The target is a DinB-like domain-containing protein from an unclassified Bacillus, and the chain used here may be just one domain of it.

Target sequence: MLSQLKSIREDLMRCIMEFTEEQFNQKPAEDRWSAAQVAHHLYTTEKQIVGSLRESLELESEKAEERDFSFIVDRTRKVKSETEPPAQFLEKQDVCALLLESRENLEQLVKKEGEEAFINKSIEDEAFGRMSLKNLVDFIGFHEKRHTAQIDEIKSEII

Starting binder, an 83-residue minibinder: SQEEFLKELAREALDALEALIAGDGKYAEEFAEARRELEAVVRGEAEGFSLSEFLFQVARIRREARRKDPNRKPYLSLEPLLR

Modelled complex:
């Protein structure tokens, strides 16, 4: 469960390291996020999902069939969102510290509760329906892989 | 595949919509366009497909179905993350 996330995080960090601080904060276009904004979005997403996992682990729920959420890695289709990451300058060191914090919180939760609890419990998503808590952890990894590809795309345009 | 996953979501939403319509016929008119769009996705005929619009309509139907079960546990909204 967590080993895949480690590999994906290593790729993200490698990609971020290739930017200067100025490039990290440079938007490729007015309506597109900078690499810093994409990375911050990953932090807030993981933090929110960990909060939902923590709440769901304290509740009774049914076991759900495992589903393959790897489809979200494909960014050919995107959703419009009104939620925006911070617009101010973000230092790589600060964003990386936030990413470490959210990952440590996830790892501590999995260690505390055990992987079986994630397999045997579930939560309802507004669009995707019923998801095992393991699928929600998988979603963190696939979502990060999706956005690492986005940051790599920004790199090719700016660097 | 993404196409097969989206078809599965569409089928599930259509099932929920049929249950709503069976309970109150007003939903047939209220969700007529959503039904048409979801049926096109199931058939693989979604010309001019928008992921945002598709997921919005799926969520709209699921939210209405959930209103009839006020004791359901908290819900997530993951689709905005697919930016």
């Amino acid at each position: 469960m967590l080993s895949q996330l480690k590999s994906i995080r290593e790729d993200l960090m490698r990609c971020i390291m290739e930017f200067t601080e100025e490039q990290f904060n440079q938007k490729p276009a007015e309506d597109r996020w900078s690499a810093a904004q994409v990375a911050h979005h990953l932090y807030t997403t993981e933090k929110q999902i960990v909060g939902s996992l923590r709440e769901s682990l304290e509740l009774e729920s049914e076991k759900a069939e495992e589903r393959d959420f790897s489809f979200i890695v494909d960014r050919t289709r995107k959703v419009k969102s009104e939620t925006e990451p911070p617009a101010q300058f973000l230092e790589k060191q600060d964003v990386c510290a936030l990413l470490l914090e959210s990952r440590e919180n996830l790892e501590q939760l999995v260690k505390k509760e055990g992987e079986e609890a994630f397999i045997n419990k579930s939560i309802e998503d507004e669009a995707f329906g019923r998801m095992s808590l393991k699928n929600l952890v998988d979603f963190i990894g696939f979502h990060e892989k999706r956005h690492t590809a986005q940051i790599d795309e920004i790199k090719s345009e700016i660097i | 595949s993404q196409e097969e996953f989206l078809k599965e979501l569409a089928r599930e939403a259509l099932d929920a919509l049929e249950a709503l319509i069976a309970g109150d016929g007003k939903y047939a008119e209220e969700f007529a366009e959503a039904r048409r769009e979801l049926e096109a996705v199931v058939r693989g005929e979604a010309e001019g497909f928008s992921l945002s619009e598709f997921l919005f309509q799926v969520a709209r139907i699921r939210r209405e179905a959930r209103r009839k079960d006020p004791n359901r546990k908290p819900y997530l909204s993951l689709e905005p993350l697919l930016r």

The site combines a hydrophobic pocket (target I49, M131, L136, F139), a neighboring histidine cluster (H41, H143, H147), a long loop running from R67 to E82, and an exposed stretch from I123 to G129. The starting binder laid its first and third helices against the loops and threaded its C-terminal tail past the pocket and histidines. All structures and outcomes here were computed, and none was confirmed by experiment. Mutations always refer to the binder.

## Mutant 1: S52A, K73R, P80K, L81M

This mutant's predicted binding paralleled the starting design's, so it was not kept. A52 gave up a hydrogen bond to the target's K80 backbone and rested on V79. R73 formed a salt bridge with target E62 but sat near the like-charged R130. K80 of the binder only grazed the target, while M81 kept leucine's backbone bonds to the histidines. Gains and losses may have canceled.

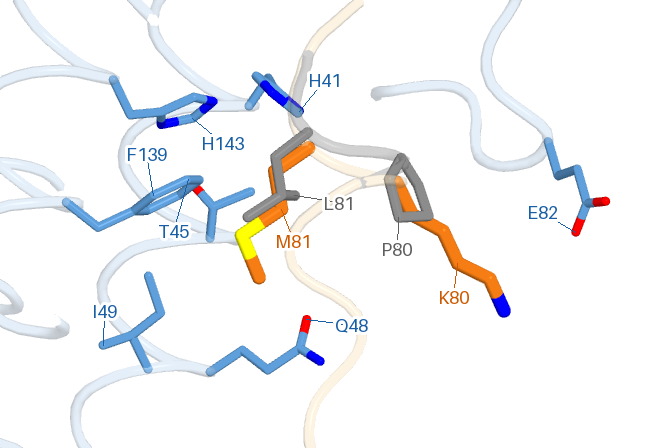
L81M and P80K near target H41, T45, Q48, E82 and H143, with old side chains gray, new ones orange and target residues blue. Here and below, any dashes link polar atoms that lie close in one sampled model; the text follows the consensus of the predictions, so the two can differ.

## Mutant 2: K73F, E79P

Swapped into the starting design, these mutations impaired predicted binding and left no reliable pose. Neither original residue had much contact to lose. Proline restricts the backbone, so it may have distorted the tail, though F73 could also be responsible.

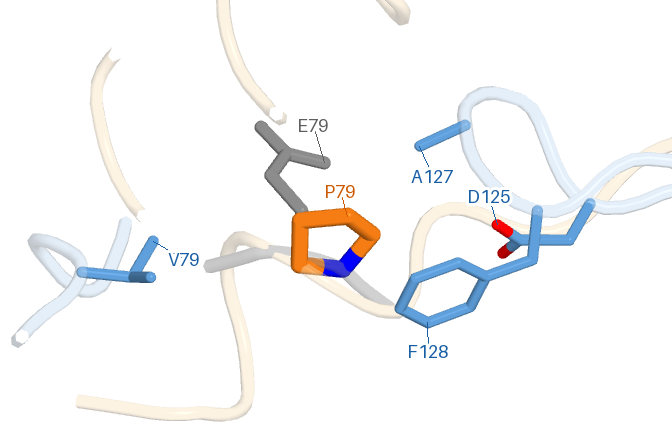
E79P with target V79, D125, A127 and F128.

## Mutant 3: S52D, L81H

Of the starting design and this mutant, the better predicted binder was the mutant, which became the best design so far. D52 traded serine's bond to the target's K80 backbone for hydrogen bonds to T76 and a salt bridge with R146. H81 kept leucine's packing on target H41, T45 and H143 and added hydrogen bonds to T45 and Q48. A polar ring plausibly suits that partly polar surface, but the two mutations share the credit.

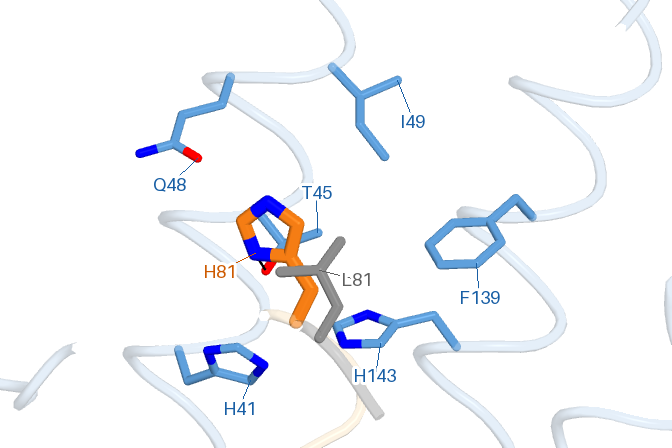
L81H among target H41, T45, Q48 and H143.

## Mutant 4: F5M, D52H

This pair probably impaired binding, and by a large predicted margin. M5 still lay against the target's R67, F69 and F71, though without an aromatic ring. H52 lost aspartate's links to target T76 and R146 and merely packed on V79. Removing a negative charge beside this basic loop may have been costly.

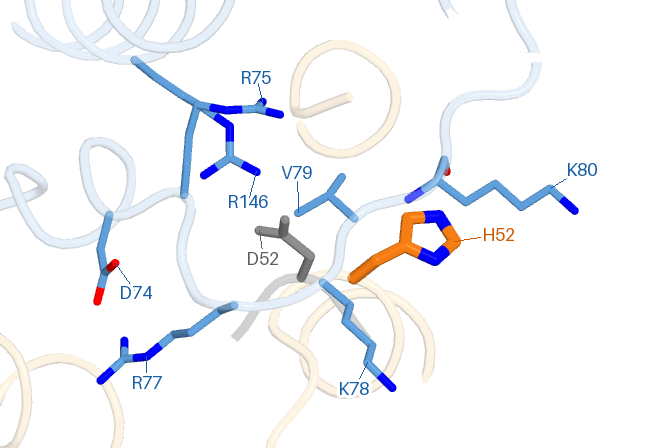
D52H beside target R77, V79, K80 and R146.

## Mutant 5: L76Q, L82Y

These mutations appeared to weaken predicted binding severely, and no dependable pose emerged. L76 had packed against target I123 and L136, and L82 against I72 and F139. Making one polar and the other bulkier likely disturbed the tail's hydrophobic anchoring.

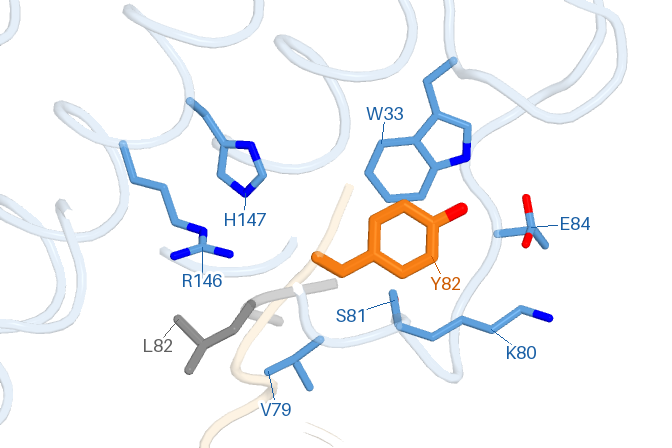
L82Y with target W33, V79, R146 and H147.

## Mutant 6: E8V, L55A, A59Q, L76F

This mutant's predicted binding fell far below the best design so far. E8 had paired with target R67, L55 had covered F128, A59 had skimmed E126 and A127, and L76 had packed on I123 and L136. With four changes and no trustworthy pose, the cause cannot be singled out.

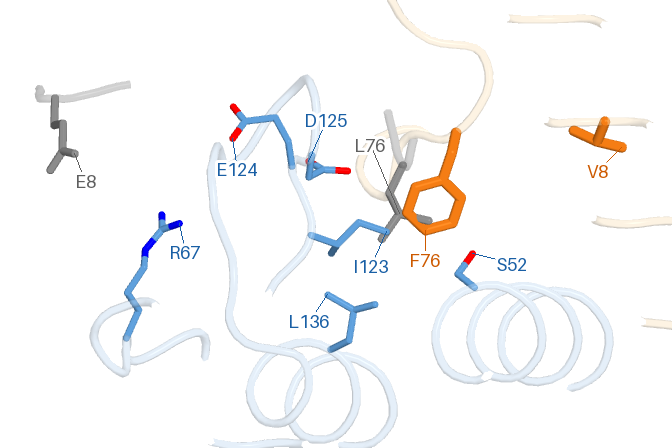
L76F and E8V with target R67, I123, D125 and L136.

## Mutant 7: E8D, L78V

Introduced into the best design so far, these mutations sharply reduced predicted binding. D8 preserved the salt bridge with target R67. L78 had filled the pocket of target I49, F128, M131, L136 and F139 and bonded to D125 through its backbone, whereas V78 hardly reached the pocket walls. The shorter side chain is the likelier culprit.

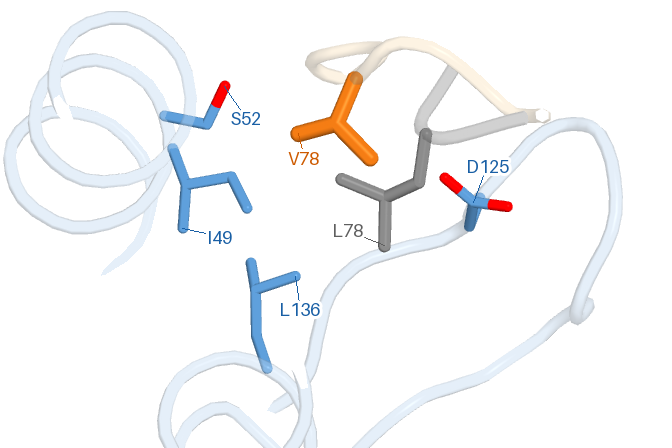
L78V near target I49, D125 and L136, with the old binder laid onto the new pose.

## Mutant 8: F5M, R83N

Between this mutant and the best design so far, the prediction favored the existing design. M5 held target F69 and F71 but lost R67. N83 surrendered a salt bridge with target E82, instead packing on W33 and making backbone bonds to R75 and V79. Both mutants carrying F5M fared worse, which hints that phenylalanine matters, though neither isolated it.

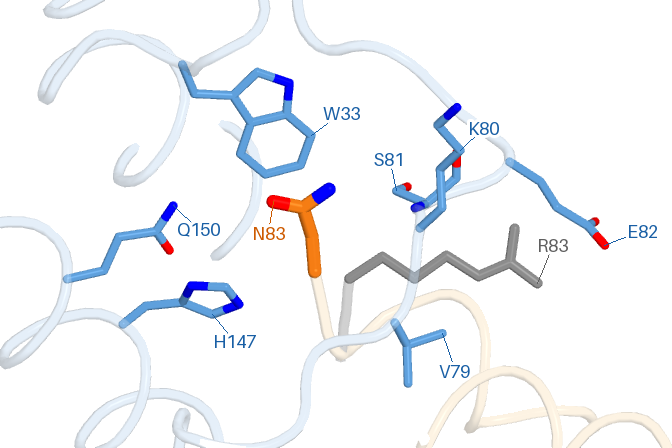
R83N near target W33, V79, S81 and E82.

## Mutant 9: S77E, E79Q

This pair probably made no difference to predicted binding and was not kept. E77 replaced serine's hydrogen bond to target E126 with a like-charge approach, while Q79 removed a negative charge near the same acidic stretch and only brushed the surface. The pose shifted, and the charge changes may have offset each other.

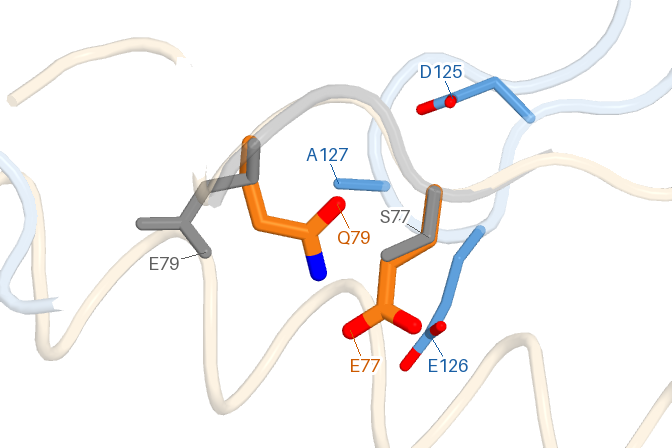
S77E and E79Q beside target D125, E126 and A127.

## Mutant 10: L9F, R62K, L76I, R83Y

These mutations appeared to damage predicted binding badly, leaving no credible pose. L9 had touched target F128, R62 had engaged E124 and E126, L76 had packed on I123 and L136, and R83 had paired with E82. Even conservative swaps alter reach and branching, but the blame cannot be apportioned.

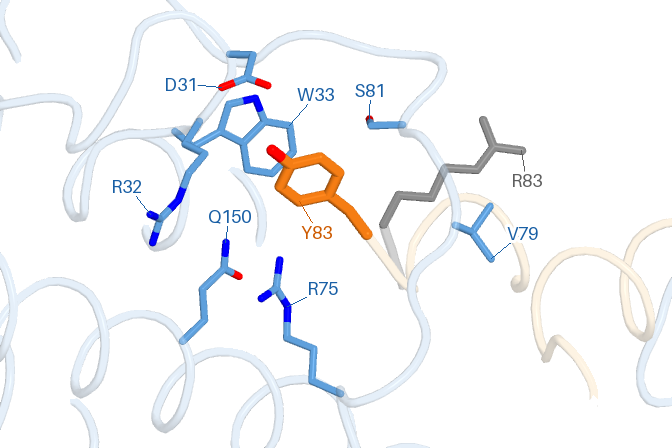
R83Y with target W33, R75, V79 and S81.

## Mutant 11: D52T, R66N

This mutant's predicted binding underperformed the best design so far. T52 bonded to the target's K80 backbone in place of aspartate's contacts with T76 and R146. N66 lost arginine's salt bridge with target E126, and the pose shifted. Losing two charge pairs could explain the drop.

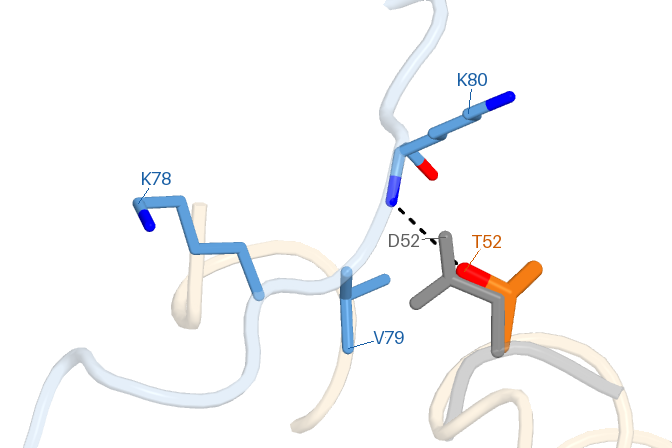
D52T near target K78, V79 and K80, with the old binder laid onto the new pose.

## Mutant 12: L76T, H81Q

Placed in the best design so far, these mutations lowered predicted binding. T76 kept the backbone pairing with target E124 and E126 and gained a hydrogen bond to D125, but no longer reached L136. Q81 reproduced most of histidine's contacts, except the bond to target Q48. Either loss may have mattered.

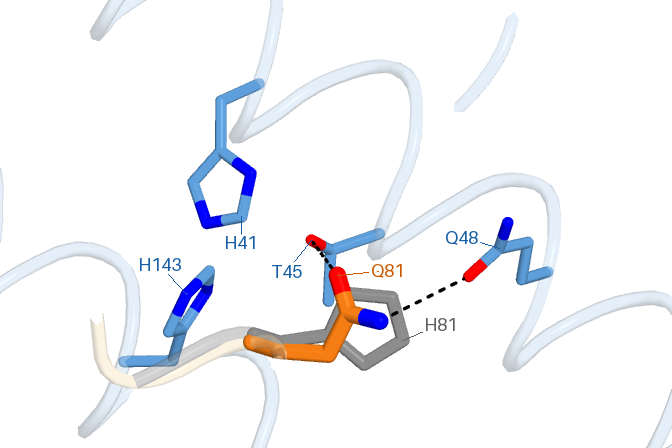
H81Q among target H41, T45, Q48 and H143.

## Mutant 13: R62M, R66H

Of this mutant and the best design so far, the latter was by far the better predicted binder. The mutant had no reliable pose. R62 and R66 had formed salt bridges with target E124 and E126, respectively, and neither methionine nor a mostly neutral histidine would be expected to replace them.

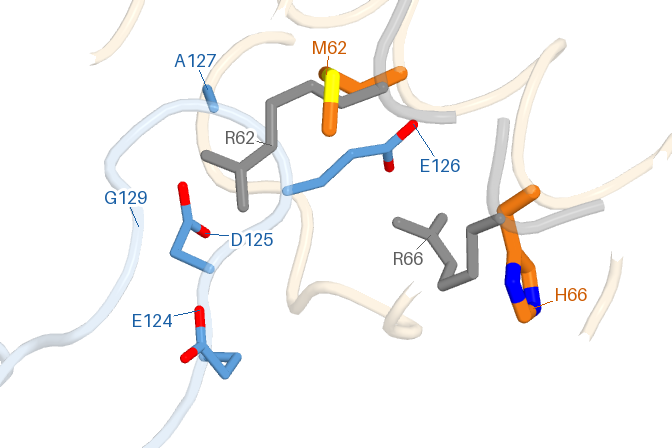
R62M and R66H facing target E124, D125, E126 and A127.

## Mutant 14: L9F, E53Y

This pair probably impaired binding, with a steep predicted drop and no dependable pose. L9 had packed on target F128, and E53 had formed a salt bridge with R77. Crowding at position 9 would fit both mutants carrying L9F, but the lost charge pair is another candidate.

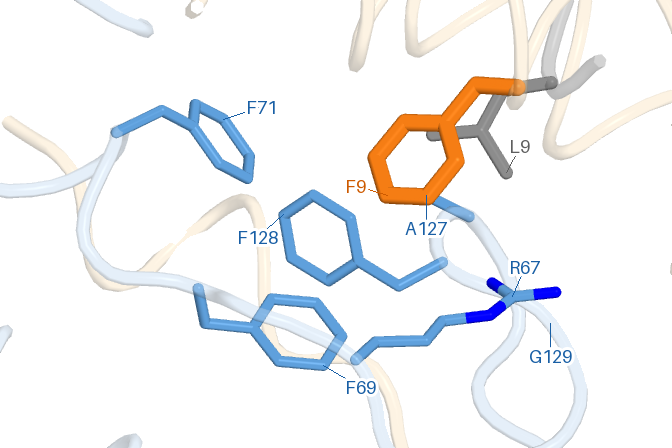
L9F near target F69, F71 and F128.

## Mutant 15: L6F, E8Q

These mutations appeared to improve predicted binding, and this mutant became the best design so far. L6 had made no steady contact, whereas F6 reached target F71. Q8 gave up the salt bridge with target R67 and only grazed it. The new aromatic packing seems the likelier benefit, and the bridge was apparently dispensable.

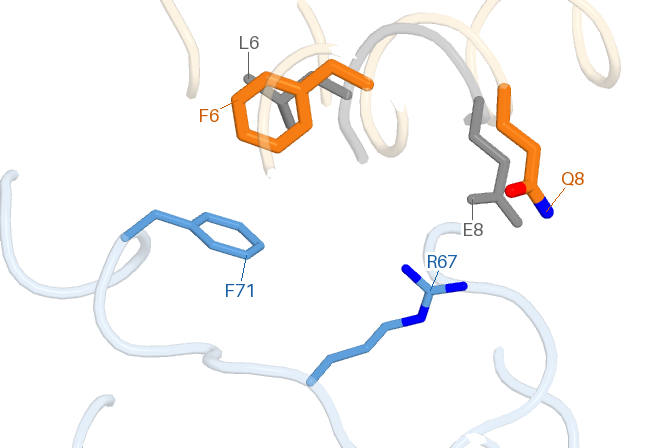
L6F and E8Q beside target R67 and F71.

## Mutant 16: Q2E, R63K, E79R, R83N

This mutant's predicted binding far outperformed the best design so far, and all four mutations were carried forward. E2 stayed on target F71 and gained a salt bridge with R77, despite the nearby D74. K63 lost arginine's bridge to target E126, while R79 made a new one with E82. N83 packed on target W33, hydrogen-bonded to H41 and added a backbone bond to R146.

Better charge matching and a snugger tail end may both have helped. R83N had also been part of the weaker mutant 8, so it was no guarantee of a gain.

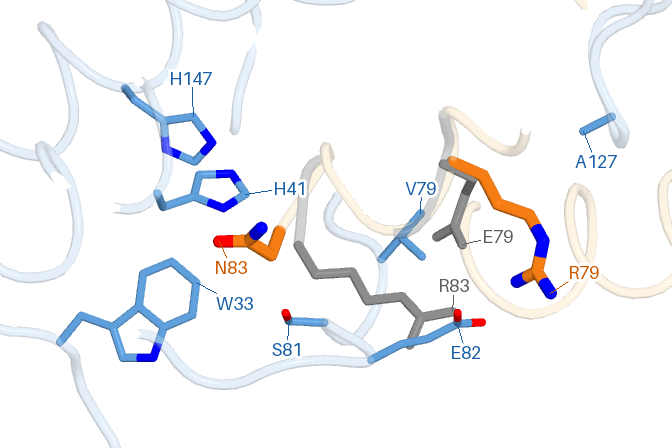
R83N and E79R near target W33, H41, S81 and E82.

## Mutant 17: L9I, D52S

Swapped into the best design so far, this pair weakened predicted binding. I9 still packed on target F128. D52 had by now left target T76 and R146 to bond with the K80 backbone, and S52 lost that bond while staying on V79. That loss, or isoleucine's different shape, may account for the result.

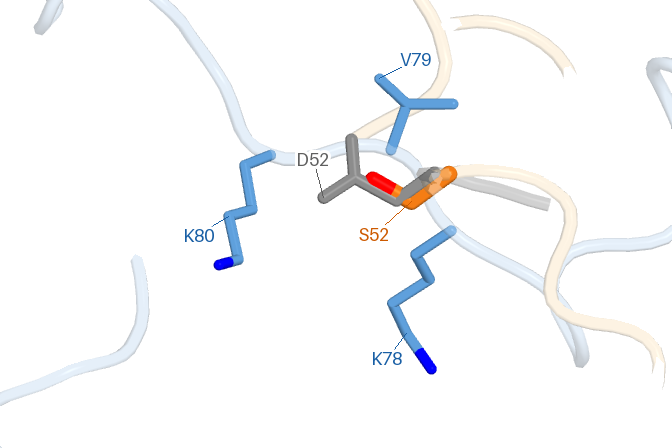
D52S beside target K78, V79 and K80.

## Mutant 18: K73Y, N83Y

Of this mutant and the best design so far, the better predicted binder was the existing design. Y73 lost lysine's hydrogen bond to the target's E60 backbone. Y83 still packed on target W33 and S81 but dropped the bond to H41. Each tyrosine thus removed a polar contact, a plausible reason for the decline.

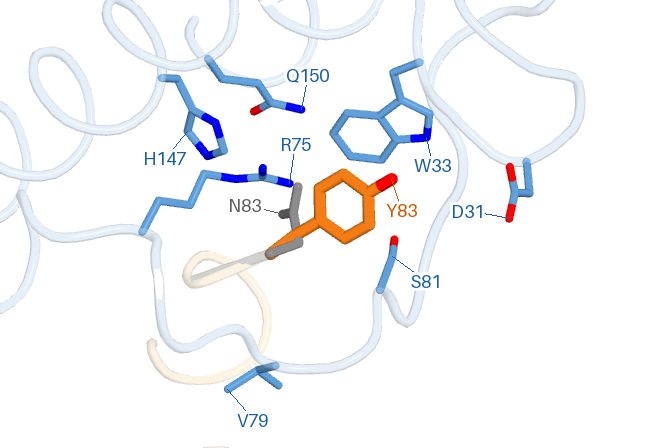
N83Y near target W33, R75, V79 and S81.

## What this target wants

The overall best was mutant 16, carrying Q2E, L6F, E8Q, S52D, R63K, E79R, L81H and R83N. Its interface was confidently modelled, and its predicted binding far exceeded the starting design's.

Final sequence: SEEEFFKQLAREALDALEALIAGDGKYAEEFAEARRELEAVVRGEAEGFSLDEFLFQVARIRKEARRKDPNRKPYLSLRPHLN

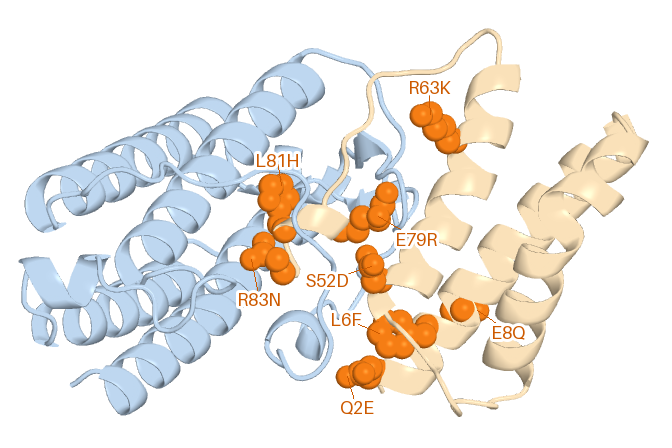
The final complex, with the target pale blue, the binder pale orange and side chains that differ from the start as orange spheres.

Since mutations always came in groups, these preferences are inferences. The predictions favor a tail anchored by leucines: L78 in the target's I49/M131/L136/F139 pocket, L76 on I123 and L136 with its backbone paired to E124 and E126, and L82 on I72 and F139. Around them they favor polar residues, with H81 bonding to target T45 and Q48, and N83 to H41.

On the helices, they favor aromatic F5 and F6 against target F71, leucine at 9 against F128, and aspartate at 52 beside the basic loop. Charges should complement the target, as binder E2 did with R77, R62 with E124, and R79 with E82.

The changes to avoid are shortening L78, replacing L76 or L9, removing the acid at 52, and stripping both arginines from 62 and 66, all of which accompanied weaker predicted binding.